Client: A tryptophan sits on a strand of my target's binding site, in a patch rich in tyrosines. The target is a DUF1801 domain-containing protein from Microbacteriaceae, possibly just one domain of it.

Target sequence: MADSSSSRNKTLVTSVPVEEFLATVTNARRLADAREIIAIMRRVSGEEPIMWGPSMIGFGSYHYRYDSGHEGDAFIMGLSPRAASMSVYGLYNAYDPDPRLEELGPLTAGKSCVYITKFEAIDHGLFEAMARDAWVRQGGSAPTHSE

Starting minibinder, 87 residues: MEYSKEELEKLVEKYEEYIEDFEEEPEEMKIYNLRMEFLLSILLGLLEEKNEDEMADKLEEEKKSKGLTKELREAVIAGLKKFIEEN

Predicted structure:
Amino acid sequence: MADSSSSRNKTLVTSVPVEEFLATVTNARRLADAREIIAIMRRVSGEEPIMWGPSMIGFGSYHYRYDSGHEGDAFIMGLSPRAASMSVYGLYNAYDPDPRLEELGPLTAGKSCVYITKFEAIDHGLFEAMARDAWVRQGGSAPTHSE
Amino acid sequence: MEYSKEELEKLVEKYEEYIEDFEEEPEEMKIYNLRMEFLLSILLGLLEEKNEDEMADKLEEEKKSKGLTKELREAVIAGLKKFIEEN
């Protein structure tokens, strides 16, 4: 019998603090890149990061429901530091392209995200601008910046 | 591990059902791809726990070079099912 608490099985949010997860990231470049991307996404969203699953750090949330009845929650944008690269979500995907991707720097575009191995080689100002536009486009509120 | 065997079974079953239901809608493919990234992250963690780092690296390399192809998505599902069966 399905557990009534399993109604959250359509969300991937965990109770693990993001700093606890970051402490497990042993690759120094991945960790440094994660902290820089988190800082940018915090500025863009006005949201605090939370863990989605074992390794995805997400900002914001939205609820989806399709005609099939499939339903759940997803973050608006986020990141996942992995051994081979940094996955970045919500900036670009094949179904919501941004032509500025070509000017961003060395990266690999996937269907659902982009993969970055060295964030210092990425244009940070353009990254933030693209993230800000993507945040608003996906239903996020543009926060008041205090830079 | 943050997910029980039973939780993993539900996630895998849901995702197989999801594939069959959402083949034509671009917006739904965005969610499907995000969920496949989630399942891959679970599989990679399980492989690392079993000291199968070479296989985990191979899957990440394939994702980086080719993306979340149908073949890779099928491999993720099959890998998770194998772990579920063995526990």
């Amino acid at each position: 019998m399905a557990d009534s608490s399993s109604s959250r099985n359509k969300t991937l949010v965990t109770s693990v603090p993001v700093e606890e997860f970051l402490a497990t990231v042993t690759n120094a470049r991945r960790l440094a890149d994660a902290r820089e991307i988190i800082a940018i996404m915090r500025r863009v969203s006005g949201e605090e990061p939370i863990m989605w699953g074992p390794s995805m750090i997400g900002f914001g949330s939205y609820h989806y429901r399709y005609d099939s009845g499939h339903e759940g929650d997803a973050f608006i944008m986020g990141l996942s530091p992995r051994a081979a690269s940094m996955s970045v979500y919500g900036l670009y995907n094949a179904y919501d392209p941004d032509p500025r991707l070509e000017e961003l720097g060395p990266l690999t575009a996937g269907k659902s995200c982009v993969y970055i191995t060295k964030f210092e080689a990425i244009d940070h100002g353009l990254f933030e601008a693209m993230a800000r536009d993507a945040w608003v486009r996906q239903g996020g509120s543009a926060p008041t910046h205090s830079e | 591990m943050e997910y029980s065997k039973e939780e993993l079974e539900k996630l895998v079953e849901k995702y197989e059902e999801y594939i069959e239901d959402f083949e034509e809608e671009p917006e739904e493919m965005k969610i499907y791809n995000l969920r496949m990234e989630f399942l891959l992250s679970i599989l990679l963690g399980l492989l690392e726990e079993k000291n199968e780092d070479e296989m985990a690296d191979k899957l990440e390399e394939e994702k980086k070079s080719k993306g979340l192809t149908k073949e890779l998505r099928e491999a993720v599902i099959a890998g998770l099912k194998k772990f579920i069966e063995e526990n």

Consultant: Every structure here is computed, and each effect reflects how a model rates the interface, with nothing measured. Replacements are all in the binder, and each round is compared with the incumbent, the best design so far.

Client: What does Y18N+E27V do?

Consultant: Y18, in helix 1, grazes target H70, and E27, in helix 2, makes a backbone hydrogen bond to target Y66. The pair is predicted to weaken binding. No reliable pose emerges, so the cause is unclear, and the starting design stays.

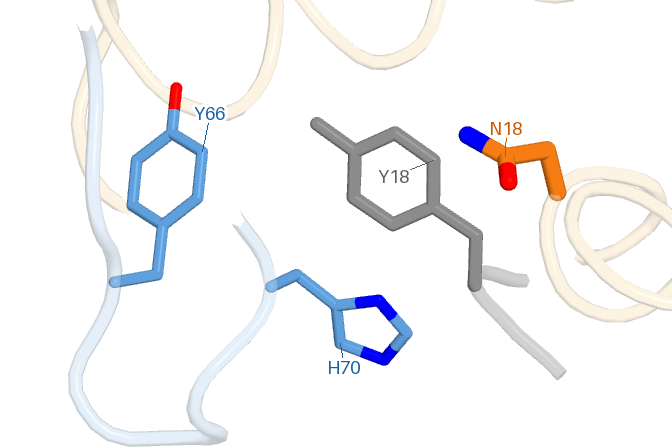
Y18N near target Y66 and H70, with the old side chain gray, the new one orange and target residues blue. Only one of the repeated predictions is pictured each time, with dashes for its possible hydrogen bonds; the text counts only contacts that most of the models share.

Client: And L11W+K30P?

Consultant: L11 in helix 1 has no stable partner, while K30 in helix 2 hydrogen-bonds to target Q138. The modelled interaction gets weaker, with no trustworthy pose. Proline cannot supply lysine's side-chain bond, though the bulky tryptophan could also be responsible.

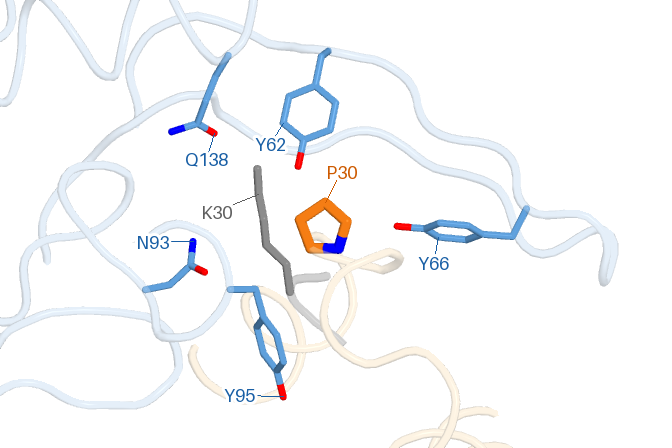
K30P with target Y95 and Q138.

Client: What about E2V+R35N?

Consultant: E2, near the N-terminus, brushes target T14 and V16. R35, in helix 2, lies against target L12 and Y64, hydrogen-bonding to Y64 and the D73 backbone. Predicted binding strengthens greatly, making this the incumbent. V2 rests on target T14 and P54, N35 keeps the Y64 bond, and binder Y3 now packs on target L12 and bonds to the L12 and G53 backbones. The N-terminus seems to settle onto the target, but either replacement could be behind that.

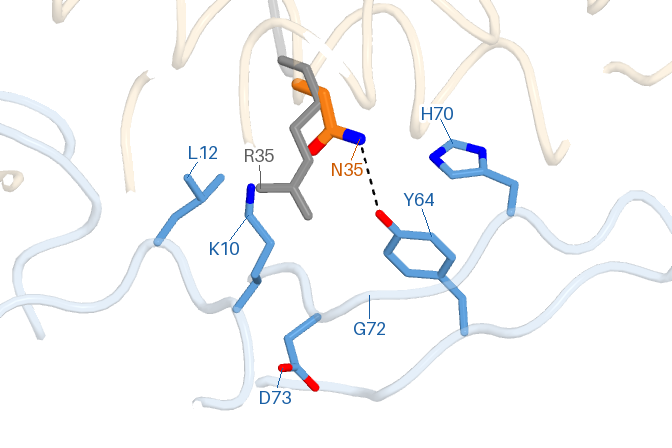
R35N with target L12, Y64 and D73.

Client: How does Y3R+L68V fare?

Consultant: Y3 has those backbone bonds and packs on target L12 and G53; L68, in a loop, only skims target S112. The modelled interaction becomes much weaker, and the binder's placement is uncertain. Losing the tyrosine is the likelier cause, given how little L68 touches.

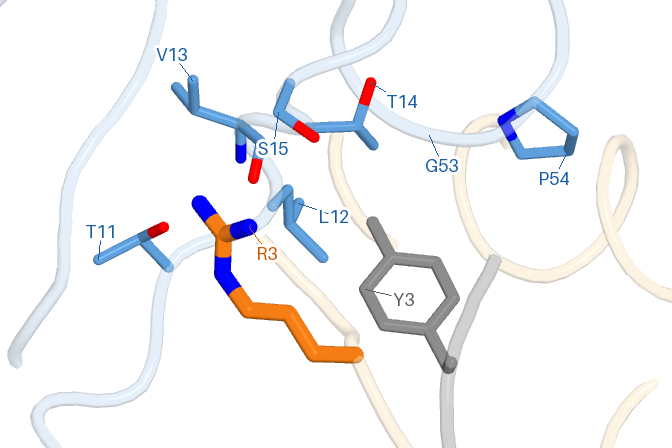
Y3R beside target L12, T14 and G53.

Client: And Y3I+E48D?

Consultant: This changes the same tyrosine, plus E48 in helix 2, which forms a salt bridge with target R82. A large loss of binding is predicted, without a dependable pose. Isoleucine has no hydroxyl to offer, and the shorter aspartate may not reach the arginine.

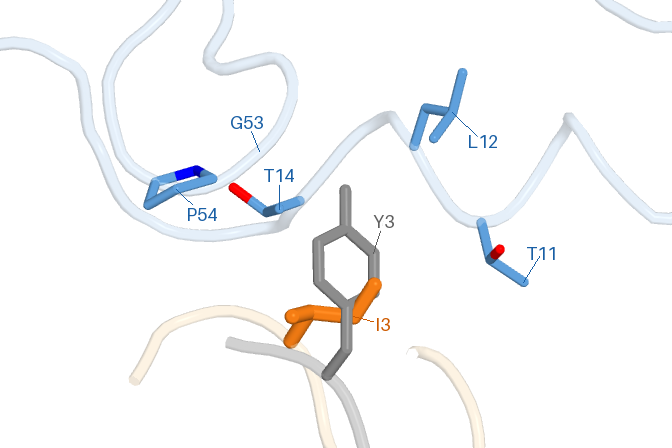
Y3I beside target L12, G53 and P54.

Client: What happens with E7T+E60Y?

Consultant: E7, in helix 1, makes no lasting contact. E60, in helix 3, lies against target R82 and pairs with its charge. Binding is predicted to weaken sharply. The complex is too uncertain to read, but removing an acid beside that arginine is a plausible cost.

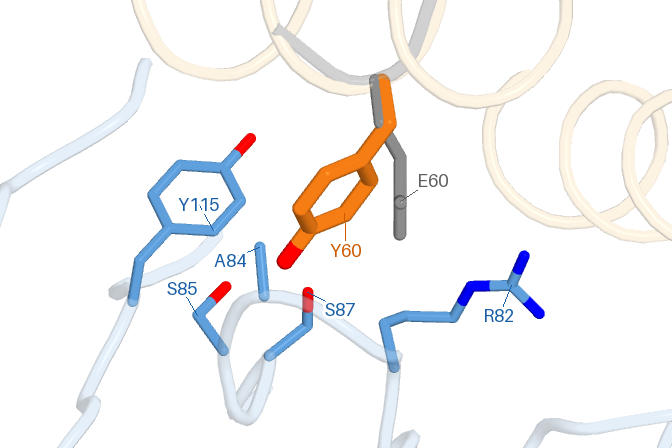
E60Y with target R82, S85 and Y115.

Client: What about L34A+L44S?

Consultant: Both leucines belong to helix 2, with L34 against target F75 and Y89, and L44 against target R82. The modelled interaction is far weaker, and no convincing pose forms. Both replacements strip away nonpolar surface, probably leaving gaps in the packing.

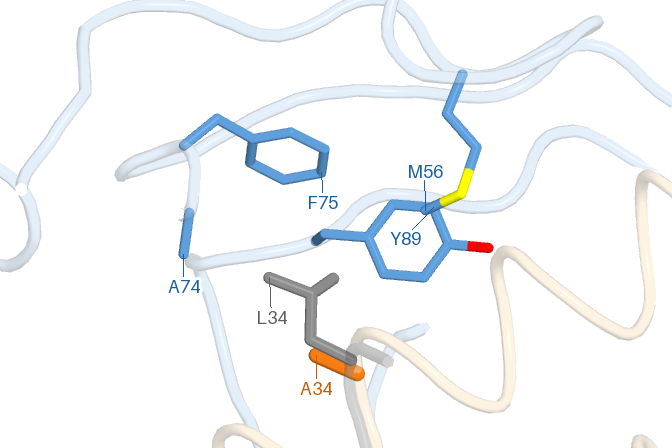
L34A facing target A74, F75 and Y89.

Client: And K14R+E48L?

Consultant: K14, in helix 1, hydrogen-bonds to the backbone of target E71, and E48 bridges to target R82. Together they are predicted to weaken binding greatly. R14 hardly reaches E71, L48 finds no steady partner, and binder Y3 slips off target L12 while bonding to the T11 backbone. Losing the original polar links may explain the drop.

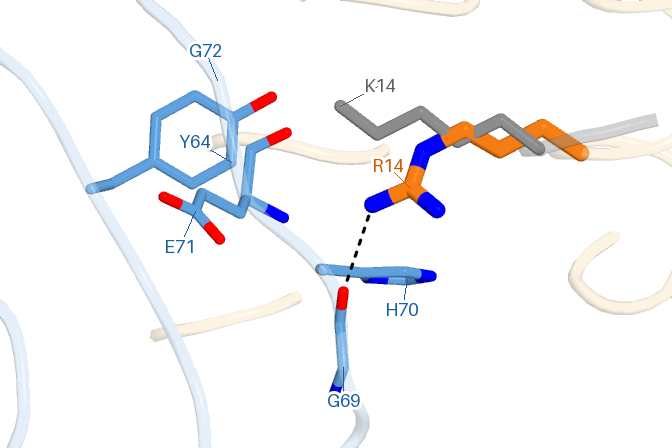
K14R near target H70 and E71.

Client: What does E7R+E27A give?

Consultant: E7 has no regular partner, and E27 now just grazes target Y66. Predicted binding falls steeply, with no credible pose. Those sparse contacts don't explain the result.

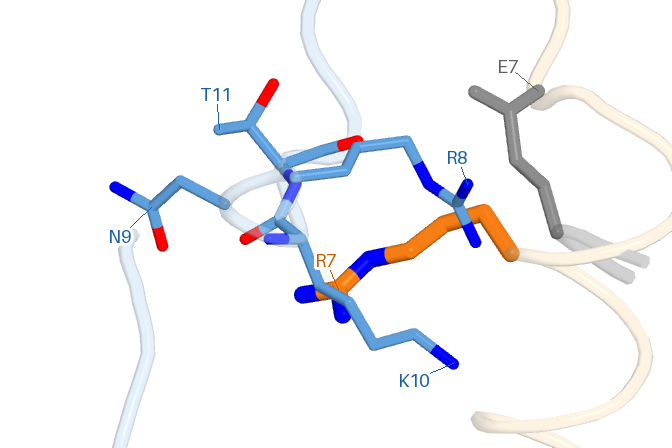
E7R near target R8, K10 and T11.

Client: How about F38Y+E60H?

Consultant: F38, in helix 2, nestles among target L12, W52, M56 and F75, and E60 pairs with target R82. The modelled interaction weakens greatly and the pose is unresolved. A hydroxyl may be unwelcome in that greasy pocket, and histidine, like tyrosine earlier, gives up the negative charge at position 60.

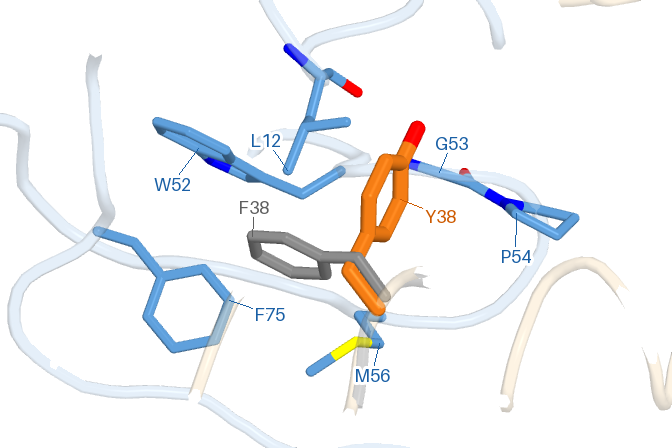
F38Y among target L12, W52, M56 and F75.

Client: And I31P+F38I?

Consultant: I31, early in helix 2, touches target Y62, Y64 and Y66, and F38 occupies the pocket just described. The pair is predicted to strengthen binding greatly and becomes the incumbent. P31 keeps target Y62 and Y64, and I38 keeps L12, W52 and M56. Binder K14 and Y15 now pack on target H70, and binder Y18 on target S68. Smaller nonpolar side chains may let the helices seat better, though neither replacement is seen alone.

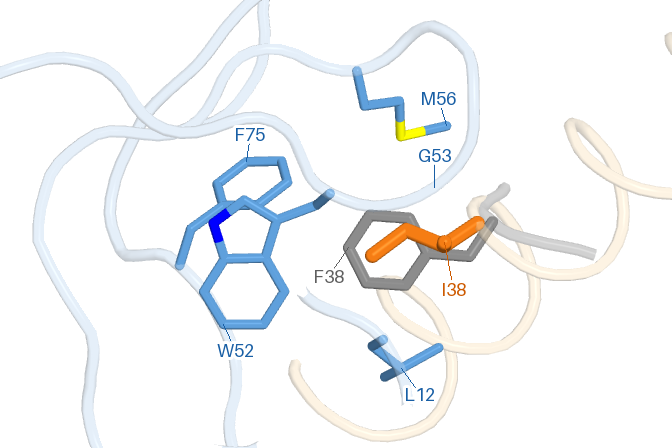
F38I with target L12, W52 and M56.

Client: What about E25P+N35Q?

Consultant: E25, in the loop before helix 2, has a backbone hydrogen bond with target Y95. N35 at this point touches target L12 and bonds to Y64 and the D73 backbone. The modelled interaction gets weaker, so the incumbent holds. P25 loses its contact, and Q35 keeps the D73 bond but only packs on Y64. Binder L34 also shifts from target Y89 to A74. The longer amide may displace the helix, or proline may distort the loop.

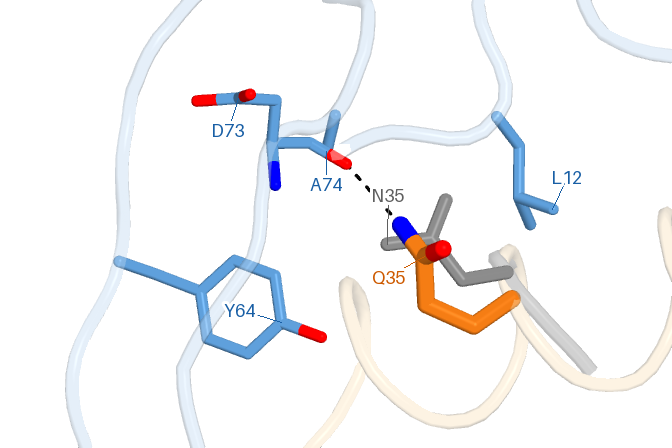
N35Q with target L12, Y64 and D73.

Client: And Y18M+Y32L?

Consultant: Y18 now leans on target Y66, S68 and H70, and Y32, in helix 2, on Y66 and H70. Stronger binding is predicted, and this takes over as incumbent. M18 reaches target Y64 as well as Y66 and H70, L32 keeps Y66, and binder N35 packs on Y64. Flexible aliphatic side chains may fit these target rings better than a pair of bulky tyrosines.

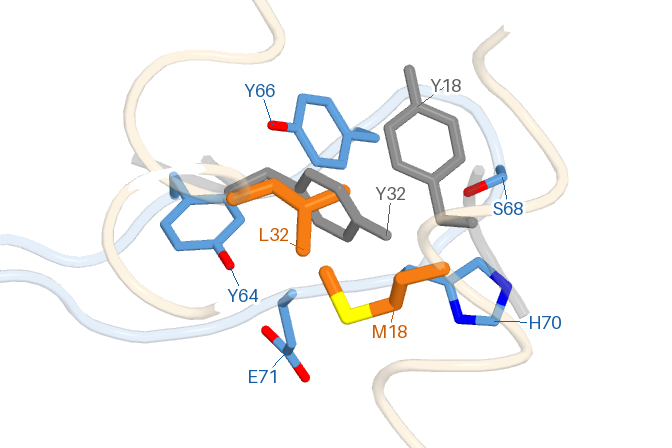
Y18M+Y32L against target Y64, Y66 and H70.

Client: What does E17N+S41V do?

Consultant: E17, in helix 1, rests on target H70, and S41, in helix 2, on target P54. The pair is predicted to weaken binding. N17 scarcely meets H70, V41 still touches P54, and binder K63 loses its hydrogen bond to target Y89. Asparagine may be too short, or branched valine may nudge the helix.

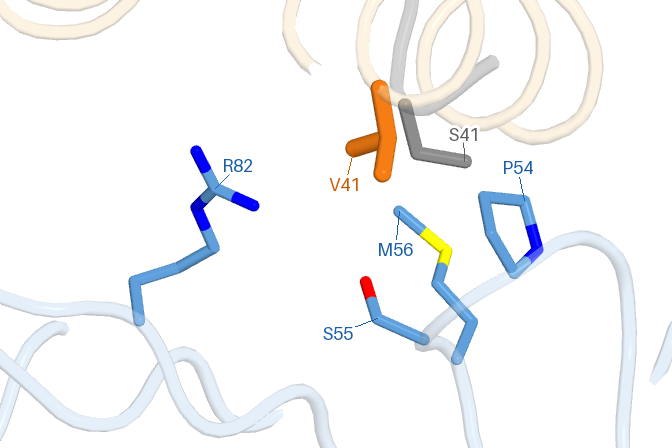
S41V near target P54 and M56.

Client: And Y3W+M18N?

Consultant: Y3 packs on target L12, T14 and G53 and bonds to the L12 and G53 backbones; M18 spans target Y64, Y66 and H70. The modelled interaction weakens. W3 retains the packing without the bonds, while N18 bonds to H70 but leaves both tyrosines. The losses suggest that position 3 needs more than an aromatic ring and position 18 more than a short polar group.

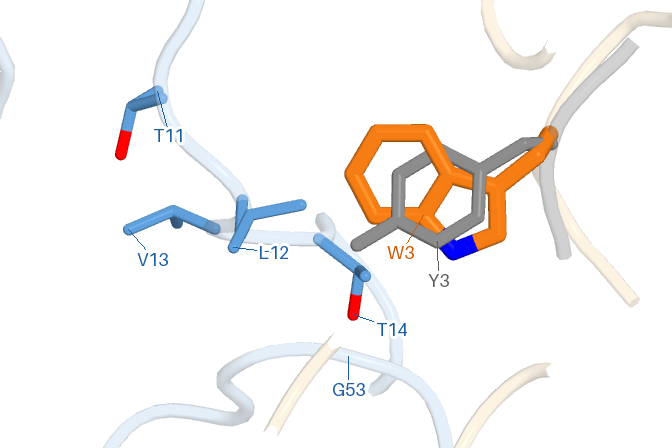
Y3W with target L12, T14 and G53.

Client: What about L11I+E25N?

Consultant: L11 now contacts target T11 and L12, and E25 has its backbone bond to target Y95 plus a salt bridge with K111. Predicted binding is essentially unchanged, and the incumbent stays. I11 keeps the same partners and N25 loses its own. New contacts may compensate, including binder D21 bonding to target H70 and binder P26 touching target Y95.

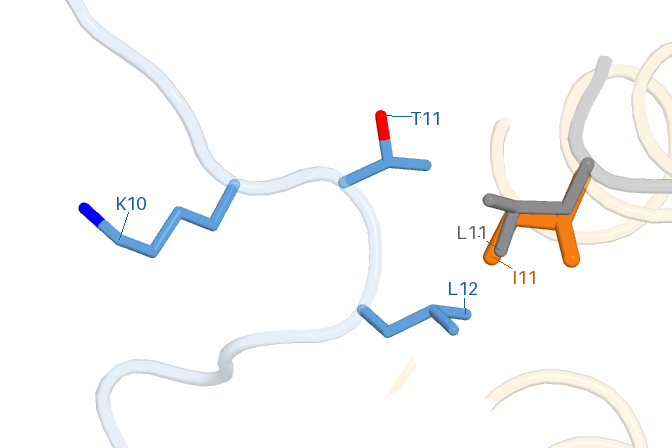
L11I beside target T11 and L12.

Client: Which design comes out best overall?

Consultant: The one carrying E2V+Y18M+I31P+Y32L+R35N+F38I. Its modelled interface is confident, and it is predicted to bind far more strongly than the start.

Final sequence: MVYSKEELEKLVEKYEEMIEDFEEEPEEMKPLNLNMEILLSILLGLLEEKNEDEMADKLEEEKKSKGLTKELREAVIAGLKKFIEEN

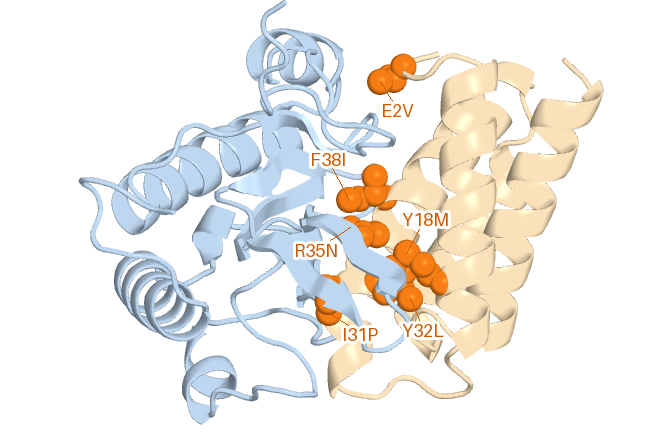
The final complex, with the target pale blue, the binder pale orange and side chains that differ from the start as orange spheres.

Client: So what does this target want from a binder?

Consultant: Replacements come in pairs, so each preference is an inference. The predictions favor a nonpolar face on helix 2, with I38 against target L12, W52 and M56, and L34 against F75 and Y89. They favor binder M18, P31 and L32 over the target's Y62, Y64 and Y66, with a short amide, N35, bonding to Y64 and the D73 backbone.

At the edges, they favor binder V2 and Y3 along the target's L12 and G53 loops, K14 toward target E71, and glutamates at 48 and 60 for target R82. Binder E37 and K63 add hydrogen bonds to target Y89, although neither is varied.

The predictions argue against replacing binder Y3, shortening or neutralizing the acids facing target R82, trimming the leucines at 34 and 44 together, or putting a polar group at 38 or asparagine at 18.